# Side-chain changes in a minibinder against proline dehydrogenase

The target is proline dehydrogenase from Actinomycetes.

Target sequence: MSLKLSALGQALDRDGQKIALDNARAICERAERVGAWVTVDAEDHTTTDSTLSISGDLRVDFPWLGTVVQAYLRRTLADCAELAAVGARVRLCKGAYDEPASVAYRDAAQVTDSYLRCLRVLTAGRGYPMVATHDPVIIAAVPGITRESGRSQGDFEYQMLYGVRDDEQRRLTGAGNHVRVYVPFGTRWYGYFLRRLAERPANLAFFLRALTDRRRARGCAER

Starting binder sequence: SGADLAELMPLLKKLAADDDDPRENFMIFIRKVVEVLRRRNRRAGLPDVDEQDVLYKTYDMML

Folding the sequences together gives this model.
């Protein structure tokens, strides 16, 4: 499961970090009892220090905890080096394009180059890299990067959304890779979604506006 | 926009009525939405639209 620290009180005053940590700890304790995994989401760049600090505290007691980093942020290479050194489970995604240029790469080629640099650092470290992308350039580069560090196919994974590049998902699985495929709401949702939008033009209009609304920025673009 | 709606609604109604492969029909629709949004962003001088981002946002709106 993914959790957002902002929903757990992170944005509150000075106490917000402690409150978010305490709430996240309770979730991790419950998840451990039922054999579920938790991944702490990345949000906007202003929360990155707090999020990594809280994740670090939790990882002491929950070494299986996943942490998300976003390759489009200029800081992420350094964060990957720290996470790799402590053996963290890390989900590497590209990130959203609506952060200021002072903190984020805005050019797609720069984001891809940053992704590959971060991935090299993670694969050379002690942790478990989770390659969360559908980008064919990045996916094509992964075998060379993992070979450079001597990683077997059991020591990392791809993460891809259901319905995106299905032939590539099958190719990767057939080659012996771990591929985690997300089906967010079950298989019947797709027909339901289409019918809901088709019922009223206003539903389609709302959907299109929501896709273009930059005020709803998120920390990670891939799931 | 009304032009975007007029372009997308006929395809959407066809796909919503087709029960053969709802998952493929969803992807056909999303690819068309990406095409429409790419044209819109190019005219406005905005960054290009990526299919993965549209899919991510679509799934996120349903959480």
């Amino acid at each position: 499961m993914s959790l957002k620290l902002s929903a757990l009180g992170q944005a509150l005053d000075r106490d917000g970090q402690k409150i978010a940590l305490d709430n996240a700890r309770a979730i991790c304790e419950r998840a451990e009892r039922v054999g579920a995994w938790v991944t702490v989401d990345a949000e906007d760049h202003t929360t990155t220090d707090s999020t990594l600090s809280i994740s670090g505290d939790l990882r002491v007691d929950f070494p299986w905890l996943g942490t998300v980093v976003q390759a489009y942020l200029r800081r992420t290479l350094a964060d990957c080096a720290e996470l790799a050194a402590v053996g963290a489970r890390v989900r590497l995604c590209k990130g959203a394009y609506d952060e200021p240029a002072s903190v984020a790469y805005r050019d797609a080629a720069q984001v891809t180059d940053s992704y590959l640099r971060c991935l090299r650092v993670l694969t050379a470290g002690r942790g478990y890299p989770m390659v969360a992308t559908h980008d064919p350039v990045i996916i094509a580069a992964v075998p060379g990067i993992t070979r450079e560090s001597g990683r077997s196919q059991g020591d990392f994974e791809y993460q891809m959304l259901y319905g995106v590049r299905d032939d590539e998902q099958r190719r990767l699985t057939g080659a012996g890779n771990h591929v985690r495929v997300y089906v967010p709401f079950g298989t019947r949702w797709y027909g339901y979604f289409l019918r809901r939008l088709a019922e009223r033009p206003a539903n389609l209009a709302f959907f299109l506006r929501a896709l273009t609304d930059r005020r709803r920025a998120r920390g990670c673009a891939e799931r | 926009s009304g032009a975007d709606l007029a372009e997308l609604m006929p395809l959407l109604k066809k796909l919503a009525a087709d029960d053969d492969d709802p998952r493929e029909n969803f992807m056909i629709f999303i690819r068309k939405v990406v095409e429409v949004l790419r044209r819109r962003n190019r005219r406005a001088g905005l960054p290009d639209v990526d299919e993965q981002d549209v899919l991510y946002k679509t799934y996120d709106m349903m959480l």

Structures and binding outcomes alike come from prediction, and none has been measured.

## Leu5 to Val and Tyr56 to Leu

In the binder's first helix, Leu5 rests on target Leu204 and Ala205. In its third, Tyr56 contacts the target's Ala221 to Arg223 stretch and hydrogen-bonds to the Cys220 backbone. This mutant's predicted binding is stronger than the starting design's, so it becomes the template, the design on which further changes are made.

Val5 keeps both partners and adds target Pro201, while Leu56 turns to target Val164. Either new hydrophobic contact could contribute.

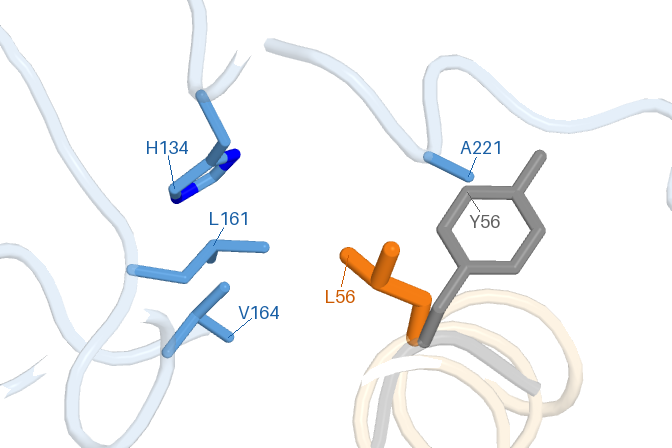
Tyr56 to Leu near target His134, Leu161, Val164 and Ala221, with the old binder laid onto the new pose (old side chain gray, new orange, target blue). These views use one predicted model apiece and draw its polar contacts as dashes; only those that persist from model to model count as bonds in the text.

## Phe26 to Trp and Tyr59 to His

Binder Phe26, in the second helix, lies against target Trp189, Tyr190 and Phe193. Binder Tyr59 sits among target Leu161, Val164 and Pro184, hydrogen-bonding to Tyr190 and the Tyr162 backbone. The mutant's affinity probably sinks below the template's.

Trp26 reaches further across the target, but His59 retains only Leu161. Binder Phe29 and Thr58 both lose target Phe193, suggesting disturbed packing around that ring.

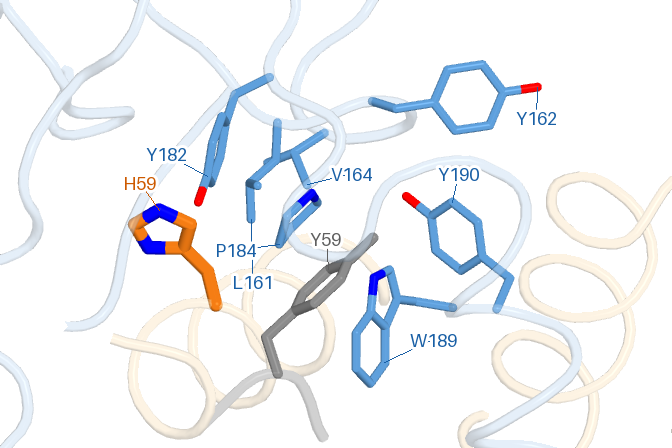
Tyr59 to His among target Leu161, Tyr162, Val164 and Tyr190.

## Ala16 to Leu, Phe26 to Val and Asp60 to Gly

Binder Ala16 meets target Leu194 and Arg195, Phe26 occupies its aromatic patch, and Asp60 touches target Gly219. By the model's reckoning, this mutant is a weaker binder than the template.

Leu16 finds no new partner, Val26 trades target Trp189 for Leu194, and Gly60 has no lasting contact. Binder Phe29 also loses target Phe193 and Phe207, so the hydrophobic core of the interface may loosen.

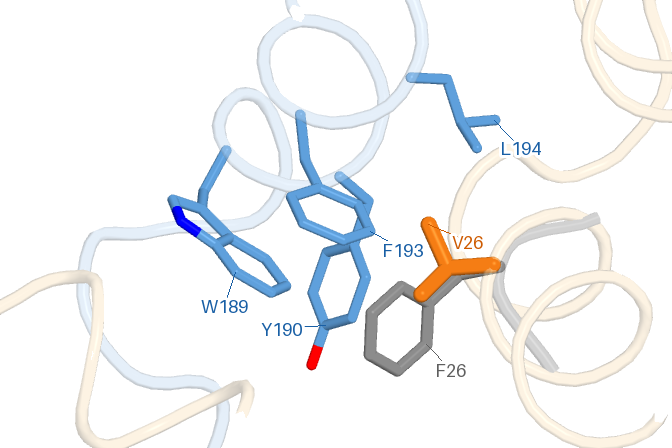
Phe26 to Val beside target Trp189, Tyr190, Phe193 and Leu194.

## Leu8 to Tyr, Leu12 to Ala and Met61 to Glu

Binder Leu8 contacts target Leu208, Leu12 nestles among target Leu194, Leu197, Ala198 and Leu204, and Met61 covers target Phe207, Ala210 and Leu211. We would expect this mutant to bind more weakly than the template.

The binder docks differently, with Tyr8 on target Leu204 and Leu208, Ala12 on Tyr190 and Glu61 on Tyr192. A carboxylate plausibly suits methionine's nonpolar site poorly, though no change is isolated.

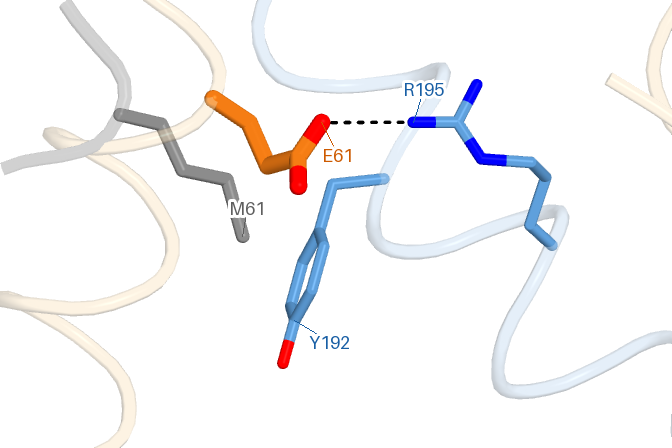
Met61 to Glu near target Tyr192 and Arg195, with the old binder laid onto the new pose.

## Glu24 to Asp and Asp60 to Asn

Binder Glu24 grazes target Tyr162, and Asp60 touches target Gly219. Predicted binding is on par with that of the template, which is retained.

Asp24 hydrogen-bonds to target Tyr162 and Asn60 moves to target Ala221. These polar contacts appear to offer no net gain.

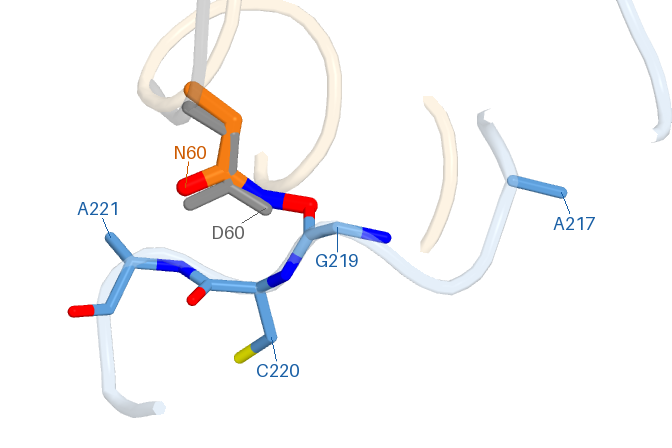
Asp60 to Asn near target Ala217, Gly219, Cys220 and Ala221.

## Asp4 to Pro, Arg31 to Met and Val33 to Pro

All three binder residues make only glancing contact: Asp4 with target Leu208, Arg31 with target Asp166, and Val33 with target Phe207, Leu208 and Leu211. The mutant's affinity probably falls far below the template's.

No reliable pose emerges. Proline lacks the amide hydrogen needed within a helix, so Pro33 may distort the binder's second helix.

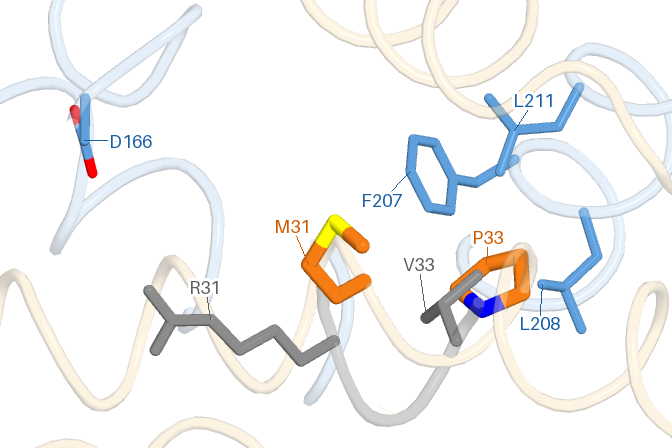
Val33 to Pro and Arg31 to Met, laid onto the earlier pose near target Asp166, Phe207, Leu208 and Leu211.

## Val5 to Ile, Met9 to Leu and Val33 to Trp

Binder Val5 and Met9 share target Pro201 and Leu204, while Val33 skims the target's Phe207 region. By the model's reckoning, this mutant is a far weaker binder than the template.

Its placement is too uncertain to assign contacts. The first two changes are conservative, which casts suspicion on the bulk of Trp33 without proving it responsible.

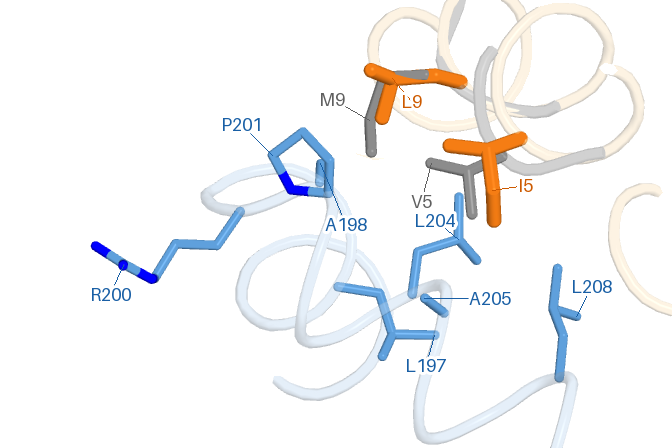
Val5 to Ile and Met9 to Leu near target Ala198, Pro201, Leu204 and Ala205.

## Leu12 to Trp and Asp60 to Tyr

Binder Leu12 lies between target Leu194, Leu197, Ala198 and Leu204, and Asp60 beside target Gly219. We would expect far weaker binding than the template's.

Trp12 hydrogen-bonds to the target's Leu194 backbone and reaches Arg200, while Tyr60 spreads over target Ala217 to Gly219. These added contacts do not explain the result.

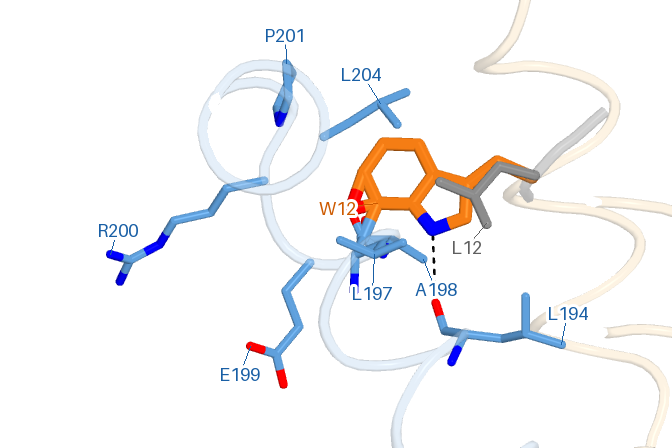
Leu12 to Trp among target Leu194, Leu197, Ala198, Arg200 and Leu204.

## Met9 to Trp, Leu46 to Trp and Tyr59 to Glu

Binder Met9 contacts target Ala198, Pro201 and Leu204, and Leu46, in a loop, brushes target Arg214. Binder Tyr59 holds its hydrogen bonds to target Tyr162 and Tyr190. Predicted binding is far stronger than the template's, and all three changes are carried forward.

The pose shifts. Trp9 lies over target Ala198, Arg200 and Pro201, Trp46 reaches target Thr212, and Glu59 meets target Val164 and Trp189. Giving up the tyrosine's contacts may free the binder to settle more favorably, although the tryptophans could also contribute.

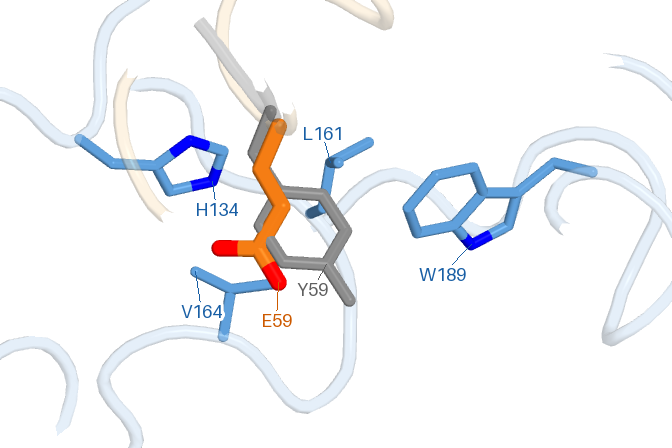
Tyr59 to Glu near target His134, Leu161, Val164 and Trp189, with the old binder laid onto the new pose.

## Asp4 to Glu and Glu59 to Tyr

Binder Asp4 scarcely reaches target Leu208, while Glu59 rests against target Val164 and Trp189. The mutant's affinity probably sinks far below the template's.

Glu4 remains marginal. Tyr59 recovers its hydrogen bonds, but the pose shifts, and binder Val33, Arg40 and Leu56 lose contacts with target Phe207, Thr212 and Pro136, respectively. Position 59 is the likelier cause, with tyrosine apparently favoring a poorer overall fit.

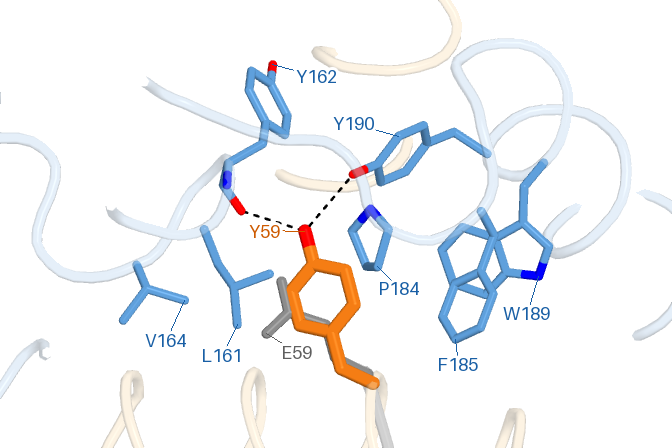
Glu59 to Tyr near target Leu161, Tyr162, Pro184 and Tyr190, with the old binder laid onto the new pose.

## Leu12 to Ala, Asp50 to Leu and Thr58 to Ala

Binder Leu12 contacts target Leu194, Leu197, Ala198 and Leu204, loop residue Asp50 has no stable partner, and Thr58 faces target Phe193 and Phe207. By the model's reckoning, this mutant is a stronger binder, and it becomes the template.

Ala12 makes only slight contact, Leu50 has no stable partner either, and Ala58 keeps both phenylalanines. Binder Trp9 gains hydrogen bonds to the target backbone at Leu197 and Ala198, and binder Phe29 regains target Phe193. The smaller side chains may let their neighbors seat more closely.

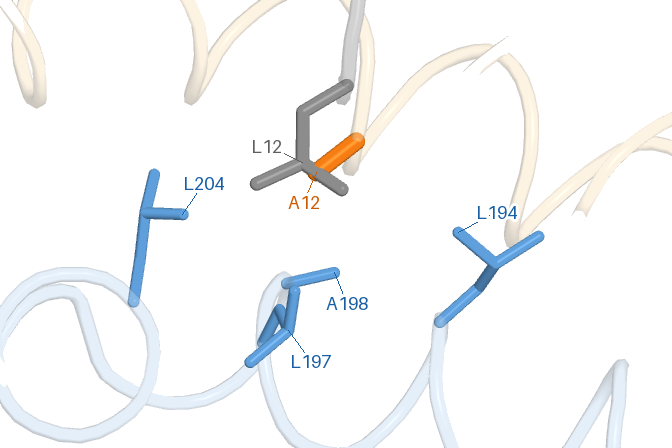
Leu12 to Ala beside target Leu194, Leu197, Ala198 and Leu204.

## Leu37 to Ile, Asp60 to His and Met62 to Leu

Binder Leu37 covers target Leu208, Leu211 and Thr212. Asp60 now forms a salt bridge with target Lys94 and hydrogen bonds with Thr133 and His134, while Met62 sits among target Leu161, Trp189, Tyr192 and Phe193. We would expect this mutant to bind far more weakly than the template.

No dependable pose is found. Histidine cannot supply aspartate's negative charge, a plausible cause, though branching at 37 or 62 could also interfere.

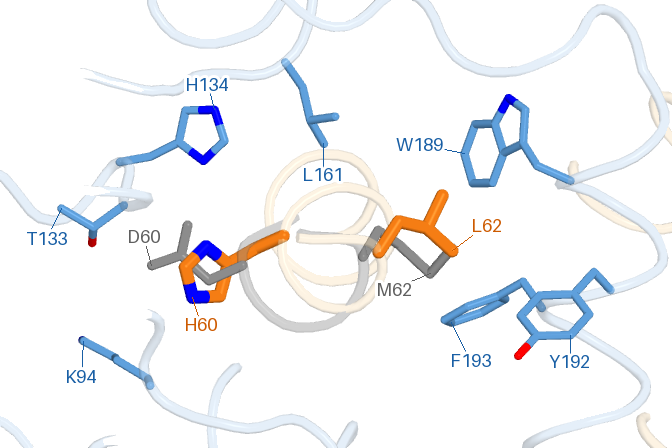
Asp60 to His and Met62 to Leu near target Lys94, Thr133, His134, Trp189 and Phe193.

## Trp9 to Met, Ala58 to Ser and Glu59 to Tyr

Binder Trp9 hydrogen-bonds to the target backbone, Ala58 faces target Phe193 and Phe207, and Glu59 touches target His134, Val164 and Trp189. Predicted binding is far weaker than the template's.

Met9 lacks the hydrogen bonds, Ser58 loses target Phe193, and Tyr59 contacts target Leu161 and Val164 in a shifted pose. Any could matter, but restoring tyrosine again accompanies a large predicted loss.

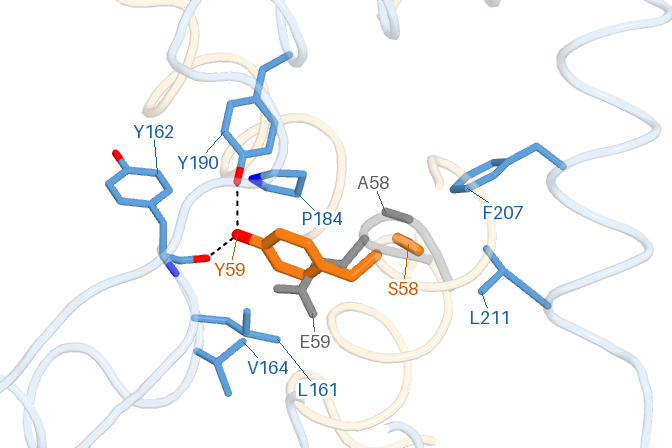
Glu59 to Tyr and Ala58 to Ser near target Leu161, Val164 and Phe207, with the old binder laid onto the new pose.

## Leu50 to Val and Val54 to Ala

Binder Leu50 has no regular target partner, whereas Val54, in the third helix, touches target Phe207 and Leu211. The mutant's affinity probably drops far below the template's.

Val50 stays unengaged, and Ala54 keeps only Leu211. Binder Lys57 also loses its hydrogen bond to the target's Phe207 backbone, suggesting that valine's bulk at 54 helps position this helix.

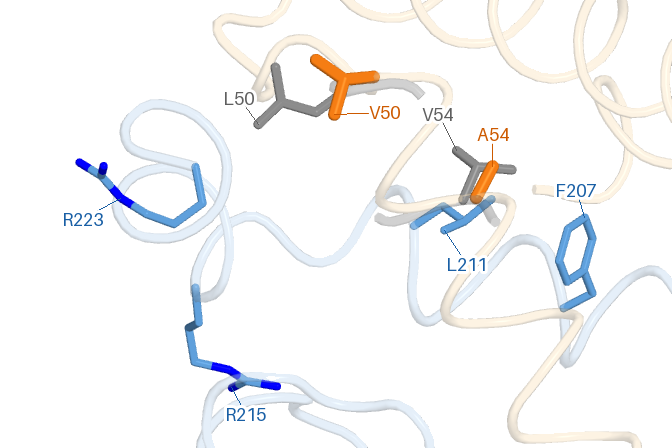
Val54 to Ala and Leu50 to Val, with target Phe207, Leu211, Arg215 and Arg223.

## Leu8 to Gln, Phe29 to Pro and Asp53 to Glu

Binder Leu8 rests on target Leu208, Phe29 lies among target Phe193, Leu194, Leu197 and Phe207, and Asp53 grazes target Leu211. By the model's reckoning, this mutant is a far weaker binder than the template.

It cannot be placed reliably. Pro29 is the leading suspect, since it removes a central aromatic ring and may kink the helix.

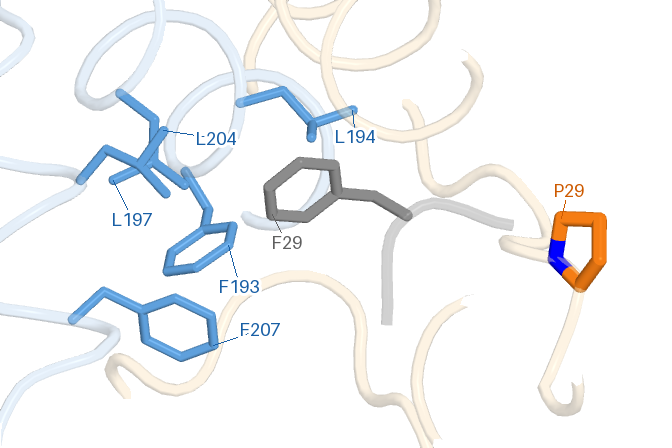
Phe29 to Pro, laid onto the earlier pose among target Phe193, Leu194, Leu197 and Phe207.

## Arg23 to Lys, Arg40 to Ser and Leu56 to Lys

Binder Arg23 contacts target Tyr190, Arg40 target Thr212, and Leu56 target His134 and Asp135. We would expect far weaker binding than the template's.

Lys23 keeps its partner, but Ser40 and Lys56 lose theirs, with no salt bridge forming to target Asp135. The lost packing at either site may be responsible.

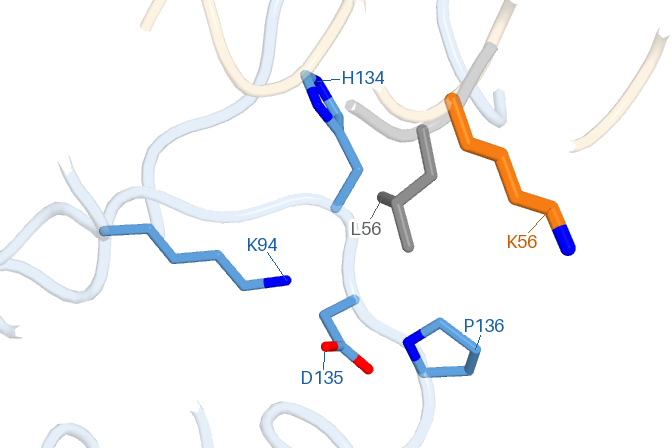
Leu56 to Lys near target Lys94, His134, Asp135 and Pro136.

## Ala16 to His and Met62 to Arg

Binder Ala16 sits against target Leu194 and Arg195, and Met62 in the pocket lined by target Leu161, Trp189, Tyr192 and Phe193. Predicted binding is far weaker than the template's.

The pose is unresolved. Arg62 would bring charge into a hydrophobic pocket, and His16 might crowd its site.

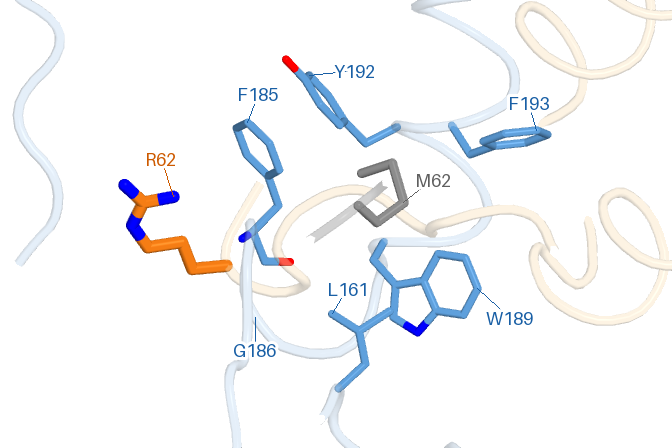
Met62 to Arg, laid onto the earlier pose among target Leu161, Trp189, Tyr192 and Phe193.

## What the target asks of a binder

The best design carries Val5, Trp9, Ala12, Trp46, Leu50, Leu56, Ala58 and Glu59. It is predicted to bind far more strongly than the starting design, with a confidently modelled interface.

Final binder sequence: SGADVAELWPLAKKLAADDDDPRENFMIFIRKVVEVLRRRNRRAGWPDVLEQDVLLKAEDMML

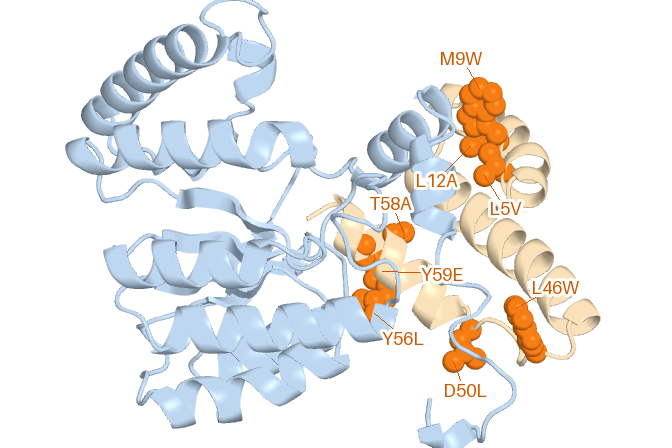
The final complex, with the target pale blue, the binder pale orange and side chains that differ from the start as orange spheres.

Because the changes come in groups, individual preferences remain inferences. The predictions favor hydrophobic coverage of the target's surface from Trp189 to Leu211, supplied by binder Phe26, Phe29, Leu37, Val54, Met61 and Met62. They favor small residues at binder positions 12 and 58, alongside a tryptophan at 9 that can hydrogen-bond to the target backbone. In the binder's third helix, they favor Leu56 against target His134, Lys57 bonding to the backbone around target Phe207, glutamate at 59, and an aspartate at 60 paired with target Lys94.

They disfavor proline within the binder's second helix, tryptophan at 12 or 33, charge at 61 or 62, and trimming Val54. Tyrosine at 59 also appears best avoided, as its hydrogen bonds seem to come at the expense of the overall fit.